# Fitting a minibinder to a Bacteroides DUF2059 protein

The binder covers a largely helical surface on a DUF2059 domain-containing protein from Bacteroides. Methionines, leucines and aromatic rings make this patch oily, with some polar and acidic side chains alongside.

The target's sequence: MKHSSMKTILFAVFAFISVTTMAQSVDSYSQVMKKYLIATNTLKNMQTMVPQMLKPFQTQSPNIPKEFWDSVNEELLNDVVNQMTEMLTPIYQKYLTQKELEDVLAFYESPAGKKISDVTPKITSEAIQVGQNWGASIVTKIQARMKEKGYTK

The starting 80-residue minibinder: MKKAIKKGDELMNELGDKVKNGEINAQQAIEAFKKIAVELIKIAQEEDDDDLTEEEKLKAFKKLTKLMIMRFPLYFYALS

In silico complex, binder last:
Amino acid sequence: MKHSSMKTILFAVFAFISVTTMAQSVDSYSQVMKKYLIATNTLKNMQTMVPQMLKPFQTQSPNIPKEFWDSVNEELLNDVVNQMTEMLTPIYQKYLTQKELEDVLAFYESPAGKKISDVTPKITSEAIQVGQNWGASIVTKIQARMKEKGYTK
Amino acid sequence: MKKAIKKGDELMNELGDKVKNGEINAQQAIEAFKKIAVELIKIAQEEDDDDLTEEEKLKAFKKLTKLMIMRFPLYFYALS
Repeated sequence: MKHSSMKTILFAVFAFISVTTMAQSVDSYSQVMKKYLIATNTLKNMQTMVPQMLKPFQTQSPNIPKEFWDSVNEELLNDVVNQMTEMLTPIYQKYLTQKELEDVLAFYESPAGKKISDVTPKITSEAIQVGQNWGASIVTKIQARMKEKGYTK
Repeated sequence: MKKAIKKGDELMNELGDKVKNGEINAQQAIEAFKKIAVELIKIAQEEDDDDLTEEEKLKAFKKLTKLMIMRFPLYFYALS
């Protein structure tokens, strides 16, 4: 009787742990995904775009009162947070384990990760300018060489 | 409103194909979206739907607007 009761208790605990672990694993991936999208500023950037994407609808529909557009804007801002996480989660799960995504998230939450996220747009803009300056320099050198050899007037 | 929703789905799928195939950059995608939105609003305004009340028409227009805008974040994410 005691031996049978202890086996029943251990089985119930094992079954409970297994179900909780599976539920936590699925729910846990989505939670990591949301943190990742926040840490990379993806959700913030999408929310910043919502008013801009509403503009053509507002401009072309002057009869519709401001309260309608305020309602639409609020609903869209909330929907972006939830829908992006839901739609991207199954895609990421095909390629990254939860542990791998957690490792990426830990980087973006570190001081260096936060800084690179903040400065990358500026670095990209400056890199484009450097490329443009280098291209102009090459054209200038080609034109000078052509003049030196007498190909231009 | 049904015609505008159907046309909106078609035009946004075409935009999505251009994004997927690498045919446009992020700025081009934003400009294409703006043109699609203007066209859909014209179609929606020209639709005669005597079967719908003013409230039902406004609700359908909200649905069209949200459908159009919520598809674009994924396209923009792919371009980022």

The binder's second helix lies against target Pro56, Phe57 and Gln60, while its third runs from target Phe68 past Glu75 and Asp79 to Met46 and Met84. Every structure and every change in binding described here is computed rather than measured. Each candidate is made from the best design so far and compared with it, and its swaps are kept only if it comes out ahead.

## L58I and F72L

What do L58I and F72L do together in the third helix? The candidate comes out far behind in the prediction. Originally, binder Leu58 rests on target Ile64 and Phe68, and binder Phe72 on target Met49 and Met53. The variant cannot be placed reliably, so the loss cannot be traced to either swap.

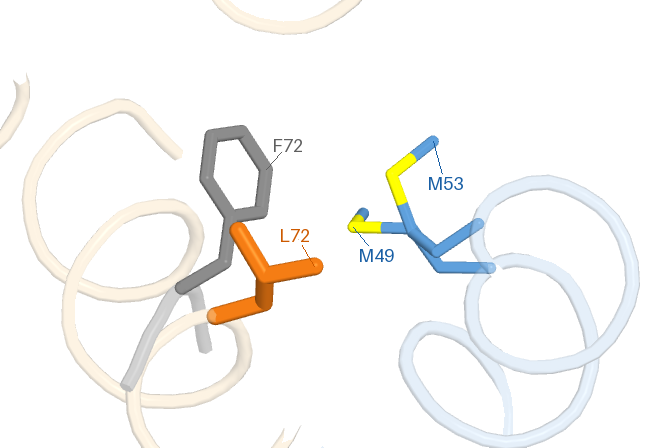
F72L beside target Met49 and Met53, with the old side chain gray, the new one orange and target residues blue. The close-ups each come from a single predicted structure, whose polar contacts are dashed; a bond that most other predictions lack is treated as absent in the text.

## I41A

How does I41A fare in the second helix? It is superior by the score and is carried forward. Binder Ile41 touches target Phe57 and Gln60, whereas alanine keeps only Gln60, and binder Gln45 gains a hydrogen bond to target Ser61. A smaller side chain may let the helix settle more comfortably.

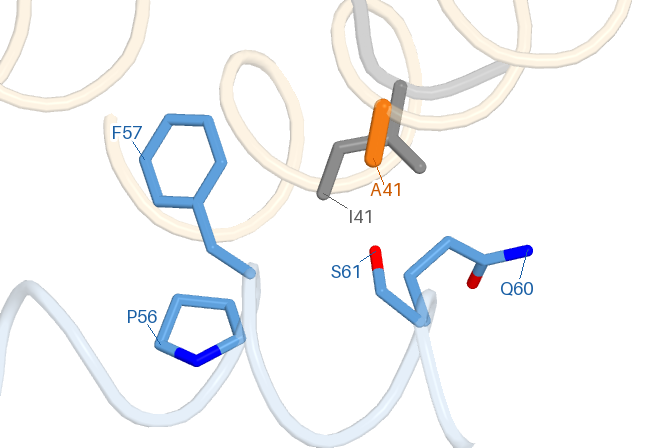
I41A with target Pro56, Phe57, Gln60 and Ser61.

## K34I

What about K34I, earlier in that helix? This swap is markedly inferior by the score. Isoleucine leans on target Pro56, which lysine only grazes, but binder Phe33 loses target Phe57, and hydrogen bonds to target Ser61 and Ser71 disappear. The local gain seems to disturb the wider fit.

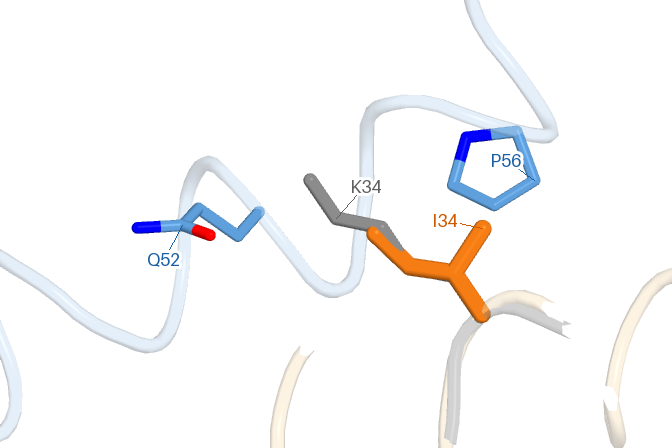
K34I near target Gln52 and Pro56, with the old binder overlaid on the new pose.

## K62V

Where does K62V leave the design? Far behind in the prediction. From the third helix, binder Lys62 lies along target Phe68 and Val72, hydrogen-bonds to Ser71 and forms a salt bridge with Glu75. Valine retains only Phe68, and the binder shifts. Lysine probably suits this spot because it combines a long hydrocarbon stem with a charged tip.

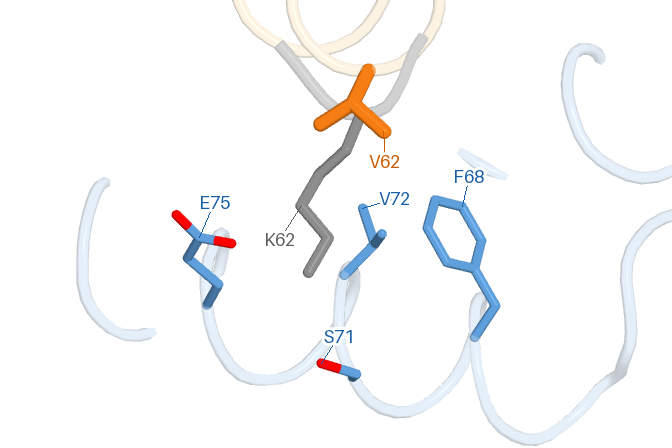
K62V with target Phe68, Ser71, Val72 and Glu75.

## Q45K and L58K

What happens with two new lysines, Q45K and L58K? The pair is far inferior by the score. Binder position 45 gives up its hydrogen bonds to target Gln60 and Ser61. At binder position 58, packing against target Ile64 and Phe68 dwindles to a brush with Phe68. A charge may sit poorly on that oily spot, though either swap could be responsible.

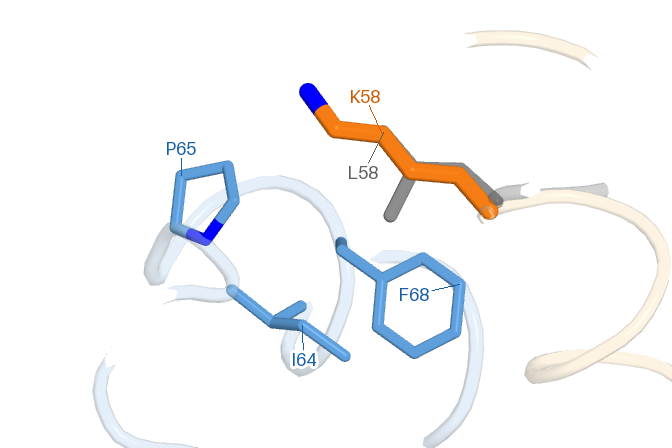
L58K beside target Ile64, Pro65 and Phe68.

## A37Q and M70V

How do A37Q and M70V, on separate helices, compare? They come out well behind in the prediction. Binder Gln37 trades alanine's contact with target Phe57 for a hydrogen bond to the Met53 backbone. Binder Met70 spans target Leu76, Asp79, Val80, Gln83 and Met84, while valine merely skims Gln83 and Met87. The whole binder moves, and the two effects cannot be separated.

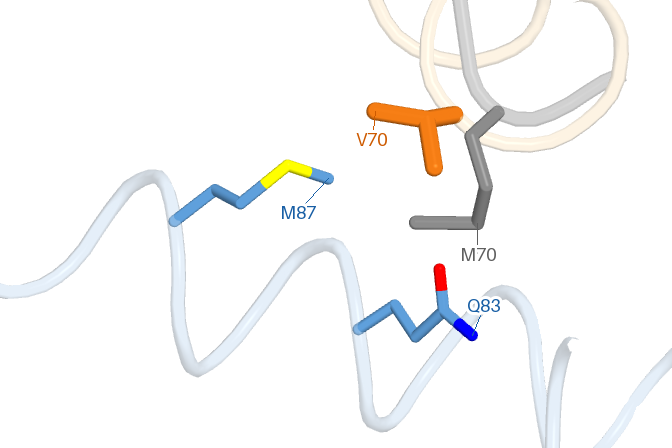
M70V near target Gln83 and Met87, with the old binder superimposed on the new pose.

## A37T

And a lone swap at that position, A37T? It is inferior by the score. Threonine touches target Pro56 and Phe57 just as alanine does. Farther away, binder Phe61 gains target Ser61, but the hydrogen bond to that serine goes, and binder Leu74 leaves target Leu88. The branched side chain may nudge the helices out of their preferred seating.

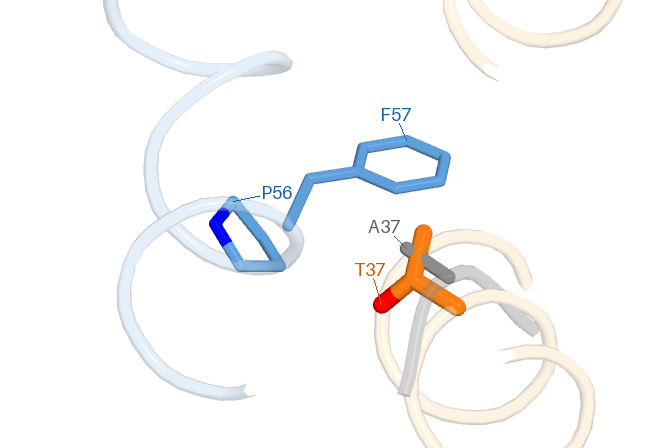
A37T against target Pro56 and Phe57.

## M70F and Y77Q

What follows from pairing M70F with Y77Q? In the prediction, this candidate lands far behind. Beforehand, binder Met70 lies along the target helix around Val80, and binder Tyr77 meets target Thr42, Met46 and Leu88 while hydrogen-bonding to Tyr92. Both well-connected third-helix sites change at once, and no dependable arrangement emerges to show which matters more.

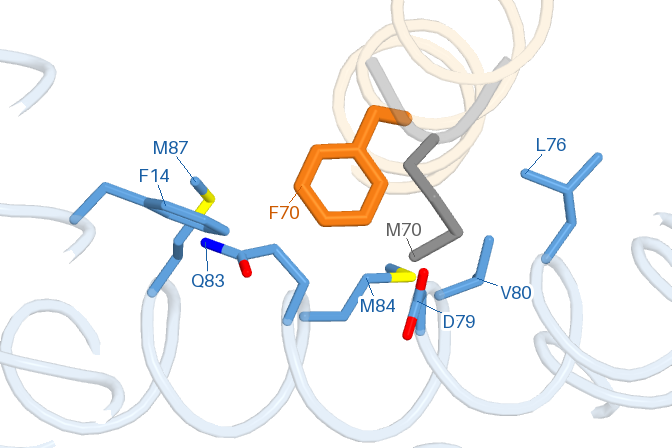
M70F with target residues including Leu76, Asp79, Val80, Gln83 and Met84.

## L58V

Does L58V alone make a difference? Yes, it is inferior by a wide margin in the score. Valine loses leucine's hold on target Ile64 and Phe68 and only just reaches Ala12 in a shifted complex. Binder Phe33 and Ile69 also part from target Phe57. Being hydrophobic is apparently not enough here, and leucine's reach and shape seem to count.

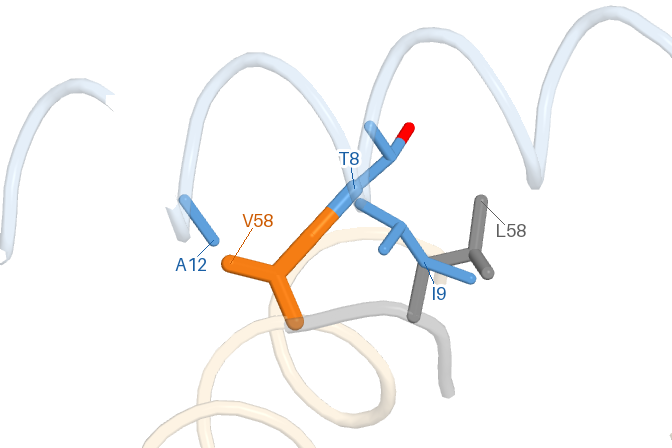
L58V near target Thr8, Ile9 and Ala12, with the old binder overlaid on the new pose.

## F72Y

What does one added hydroxyl, F72Y, do? It puts the candidate far behind in the prediction. Binder Phe72 nestles against target Met49 and Met53, where a hydroxyl could lack room or a hydrogen-bond partner. That remains a guess, since the variant's position on the target is uncertain.

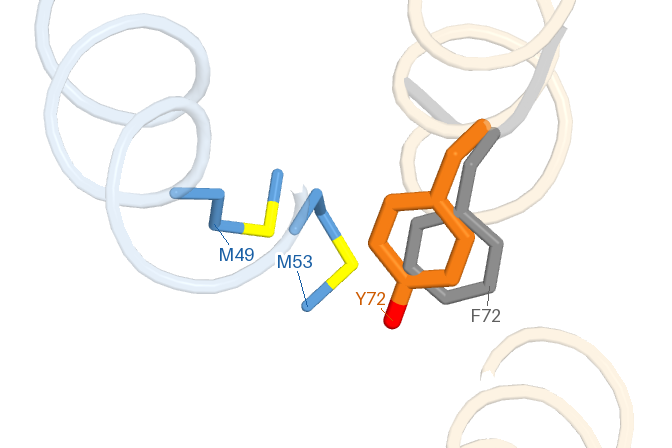
F72Y beside target Met49 and Met53.

## A37M and K42Q

How does the second helix take A37M with K42Q? By the score, the result is greatly inferior. Binder Met37 keeps target Phe57 but drops Pro56, and binder Gln42 hardly reaches target Gln60, where lysine rested. Binder Val38 loses that glutamine too. Crowding at position 37 would agree with the threonine result, but K42Q may contribute.

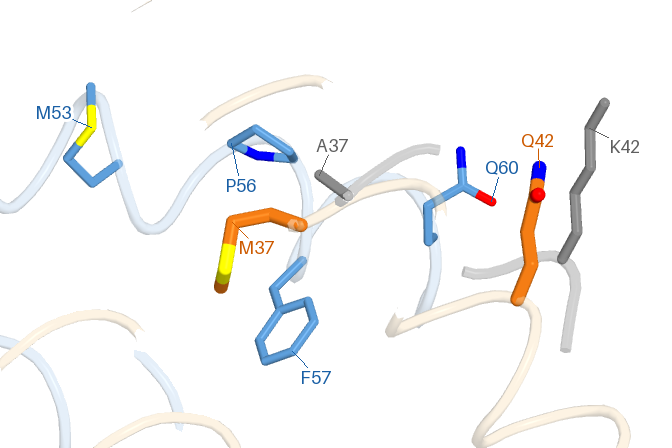
A37M and K42Q with target Met53, Pro56, Phe57 and Gln60.

## F33V and A37F

What if F33V and A37F move an aromatic ring one turn along the helix? The design comes out far behind in the prediction. Binder Phe33 normally covers target Met53 and Phe57, with binder Ala37 next to it on target Pro56 and Phe57. Large and small may not be interchangeable here, although there is no trustworthy model of the new contacts.

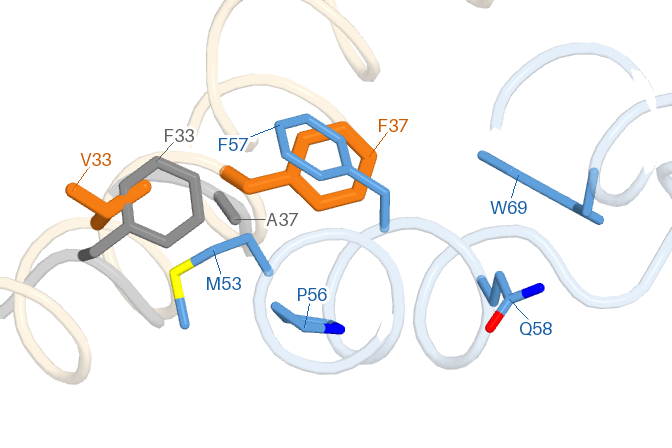
F33V and A37F, placed on the earlier design's pose, near target Met53, Pro56 and Phe57.

## V38Q and K66E

Where do V38Q and K66E rank? They come out behind in the prediction. Binder Gln38 makes only glancing contact with target Gln60, against which valine sat. Binder Glu66 forfeits lysine's salt bridges to target Glu75 and Asp79, meeting Phe16 instead as the binder moves. Charge repulsion is plausible, but this pair does not isolate it.

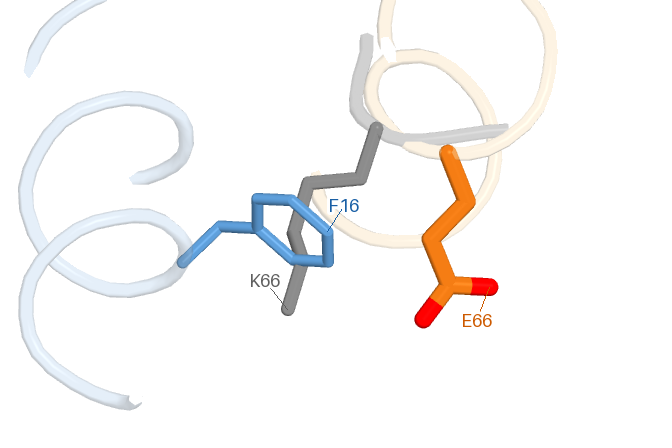
K66E beside target Phe16, with the old binder superimposed on the new pose.

## L67K and F76M

What comes of L67K and F76M in the third helix? The candidate comes out ahead in the prediction, so both join I41A in the best design so far. Binder position 67 has no lasting contact with the target either way, and position 76 touches target Met49 before and after. The contacts do not explain the gain or assign it to one swap.

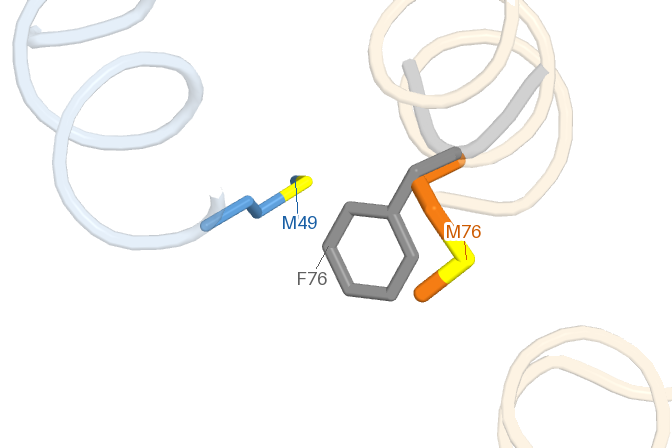
F76M against target Met49.

## I69P

How does the same helix respond to I69P? This candidate is far inferior by the score. Binder Ile69 sits among target Met53, Leu54, Phe57 and Leu76, and proline keeps only Met53 and Phe57. Proline also lacks the backbone hydrogen that a helix uses for bonding, so distortion may explain why the distant binder Leu58 loses its partners.

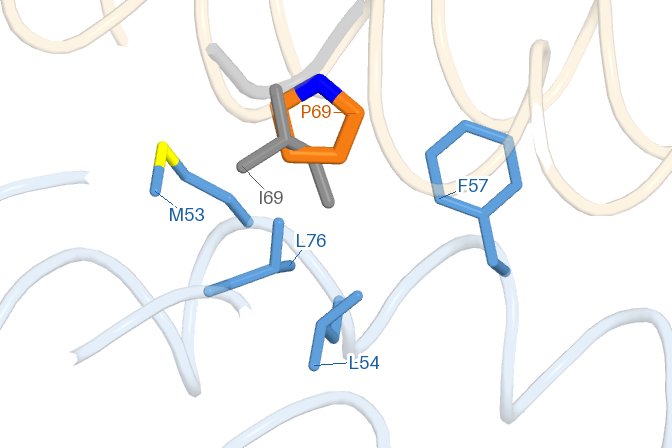
I69P among target Met53, Leu54, Phe57 and Leu76, with the old binder overlaid on the new pose.

## K66D

What is the effect of K66D by itself? The design falls far behind in the prediction. Lysine's salt bridges to target Glu75 and Asp79 vanish, along with its packing on Leu76, and the new aspartate places a negative charge near Glu75. Together with the earlier glutamate variant, this suggests that the acidic patch prefers a positive partner.

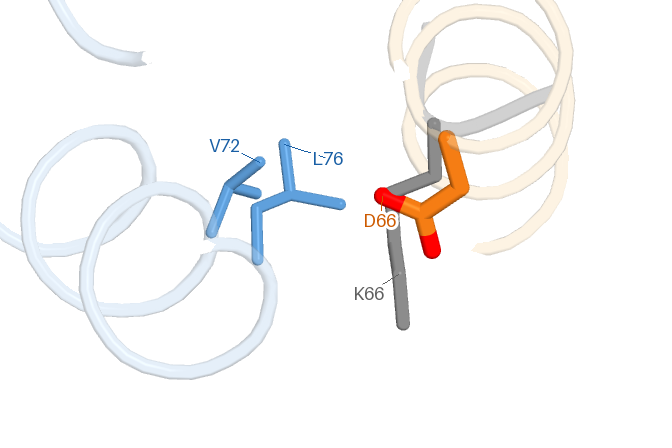
K66D near target Val72 and Leu76, with the old binder laid over the new pose.

## Q45L

Does Q45L change the picture? It comes out about level in the prediction and is not kept. Binder Gln45 at this stage hydrogen-bonds to the backbone of target Gln60. Leucine instead rests on target Ser61, while binder Ala41 gains target Phe57. The added packing may offset the missing bond.

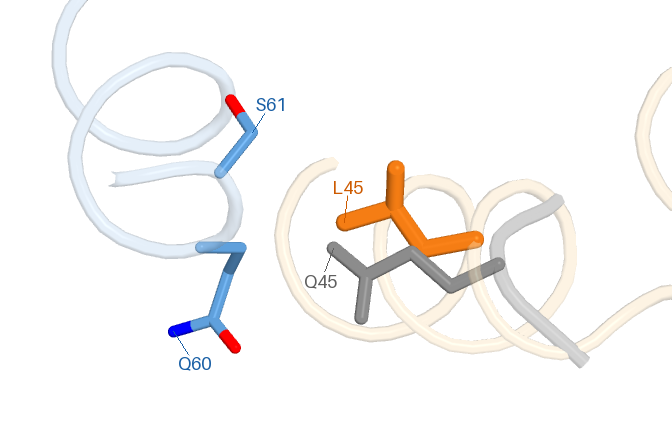
Q45L beside target Gln60 and Ser61.

## P73L

What does P73L do, late in the third helix? It is superior by the score and enters the best design so far. Proline touches target Met46, Met53 and Met84, whereas leucine meets Met46, Met49 and Met84. Binder Lys34 and Lys66 also gain packing on target Pro56 and Glu75, respectively. Leucine may fill the methionine cluster better, make a more regular helix, or both.

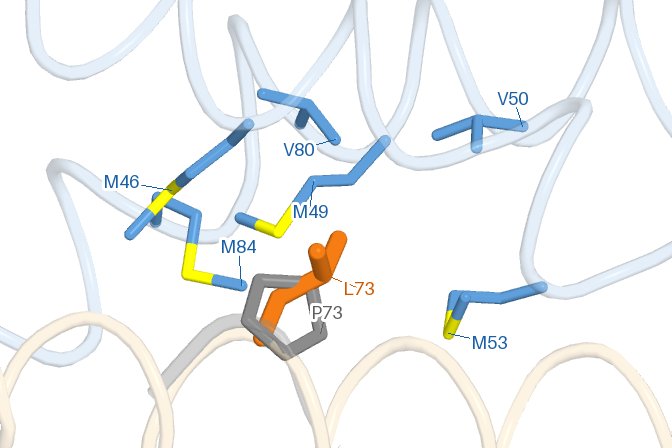
P73L among target Met46, Met49, Val50, Met53, Val80 and Met84.

## K34D

How does the charge reversal K34D fare? The score is essentially unchanged, so lysine stays. Binder Lys34 lies against target Pro56, which aspartate scarcely reaches. That contact seems to count for little, consistent with isoleucine making it earlier and still falling far behind.

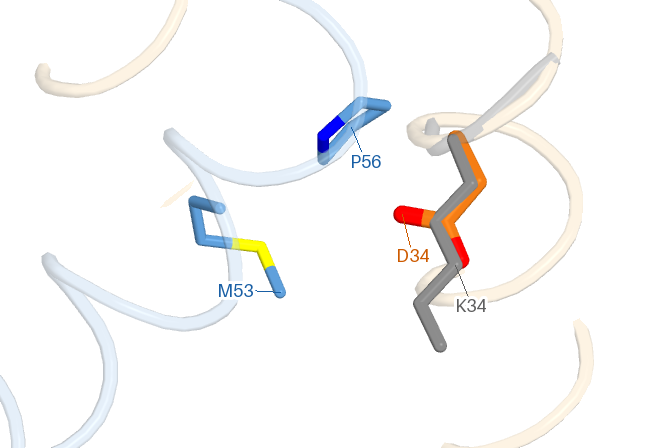
K34D near target Met53 and Pro56.

## The resulting design

The best design overall carries I41A, L67K, P73L and F76M. It comes out far ahead of the start in the prediction, and its interface is modelled with confidence.

Its sequence: MKKAIKKGDELMNELGDKVKNGEINAQQAIEAFKKIAVELAKIAQEEDDDDLTEEEKLKAFKKLTKKMIMRFLLYMYALS

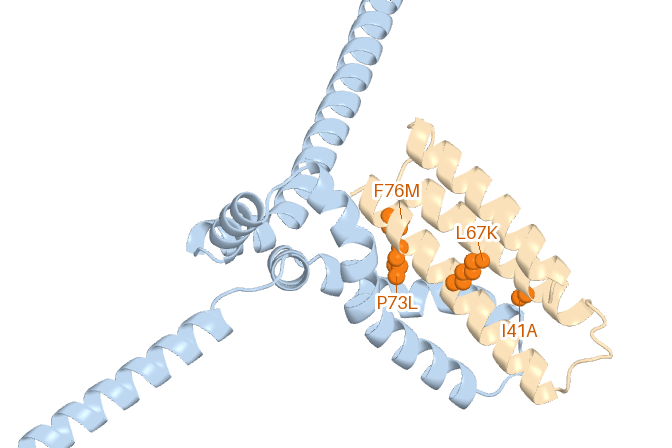
The whole final complex, with the target pale blue, the binder pale orange and the side chains that differ from the start as orange spheres.

## What this target wants from a binder

The predictions favor a long hydrophobic face. Binder Phe33, Ile69 and Phe72 cover the area around target Met53 and Phe57, while binder Leu58 and Phe61 hold target Ile64 and Phe68. Binder Met70, Leu73, Leu74 and Tyr77 extend the face across target Met46, Met84 and Leu88. Single swaps support the choices at 58, 69, 72 and 73, and the rest are inferred from contacts or paired swaps.

Opposite target Glu75 and Asp79, long, positive side chains are favored, namely binder Lys62 and Lys66. Where the second helix passes target Pro56 to Gln60, small ones do best, with alanine at binder positions 37 and 41. There is some latitude nearby, since the binder tolerates aspartate at 34 and leucine at 45.

In the binder, the predictions argue against proline at 69 or 73, an acid at 66, valine at 58 or 62, tyrosine at 72, isoleucine at 34 and extra bulk at 37.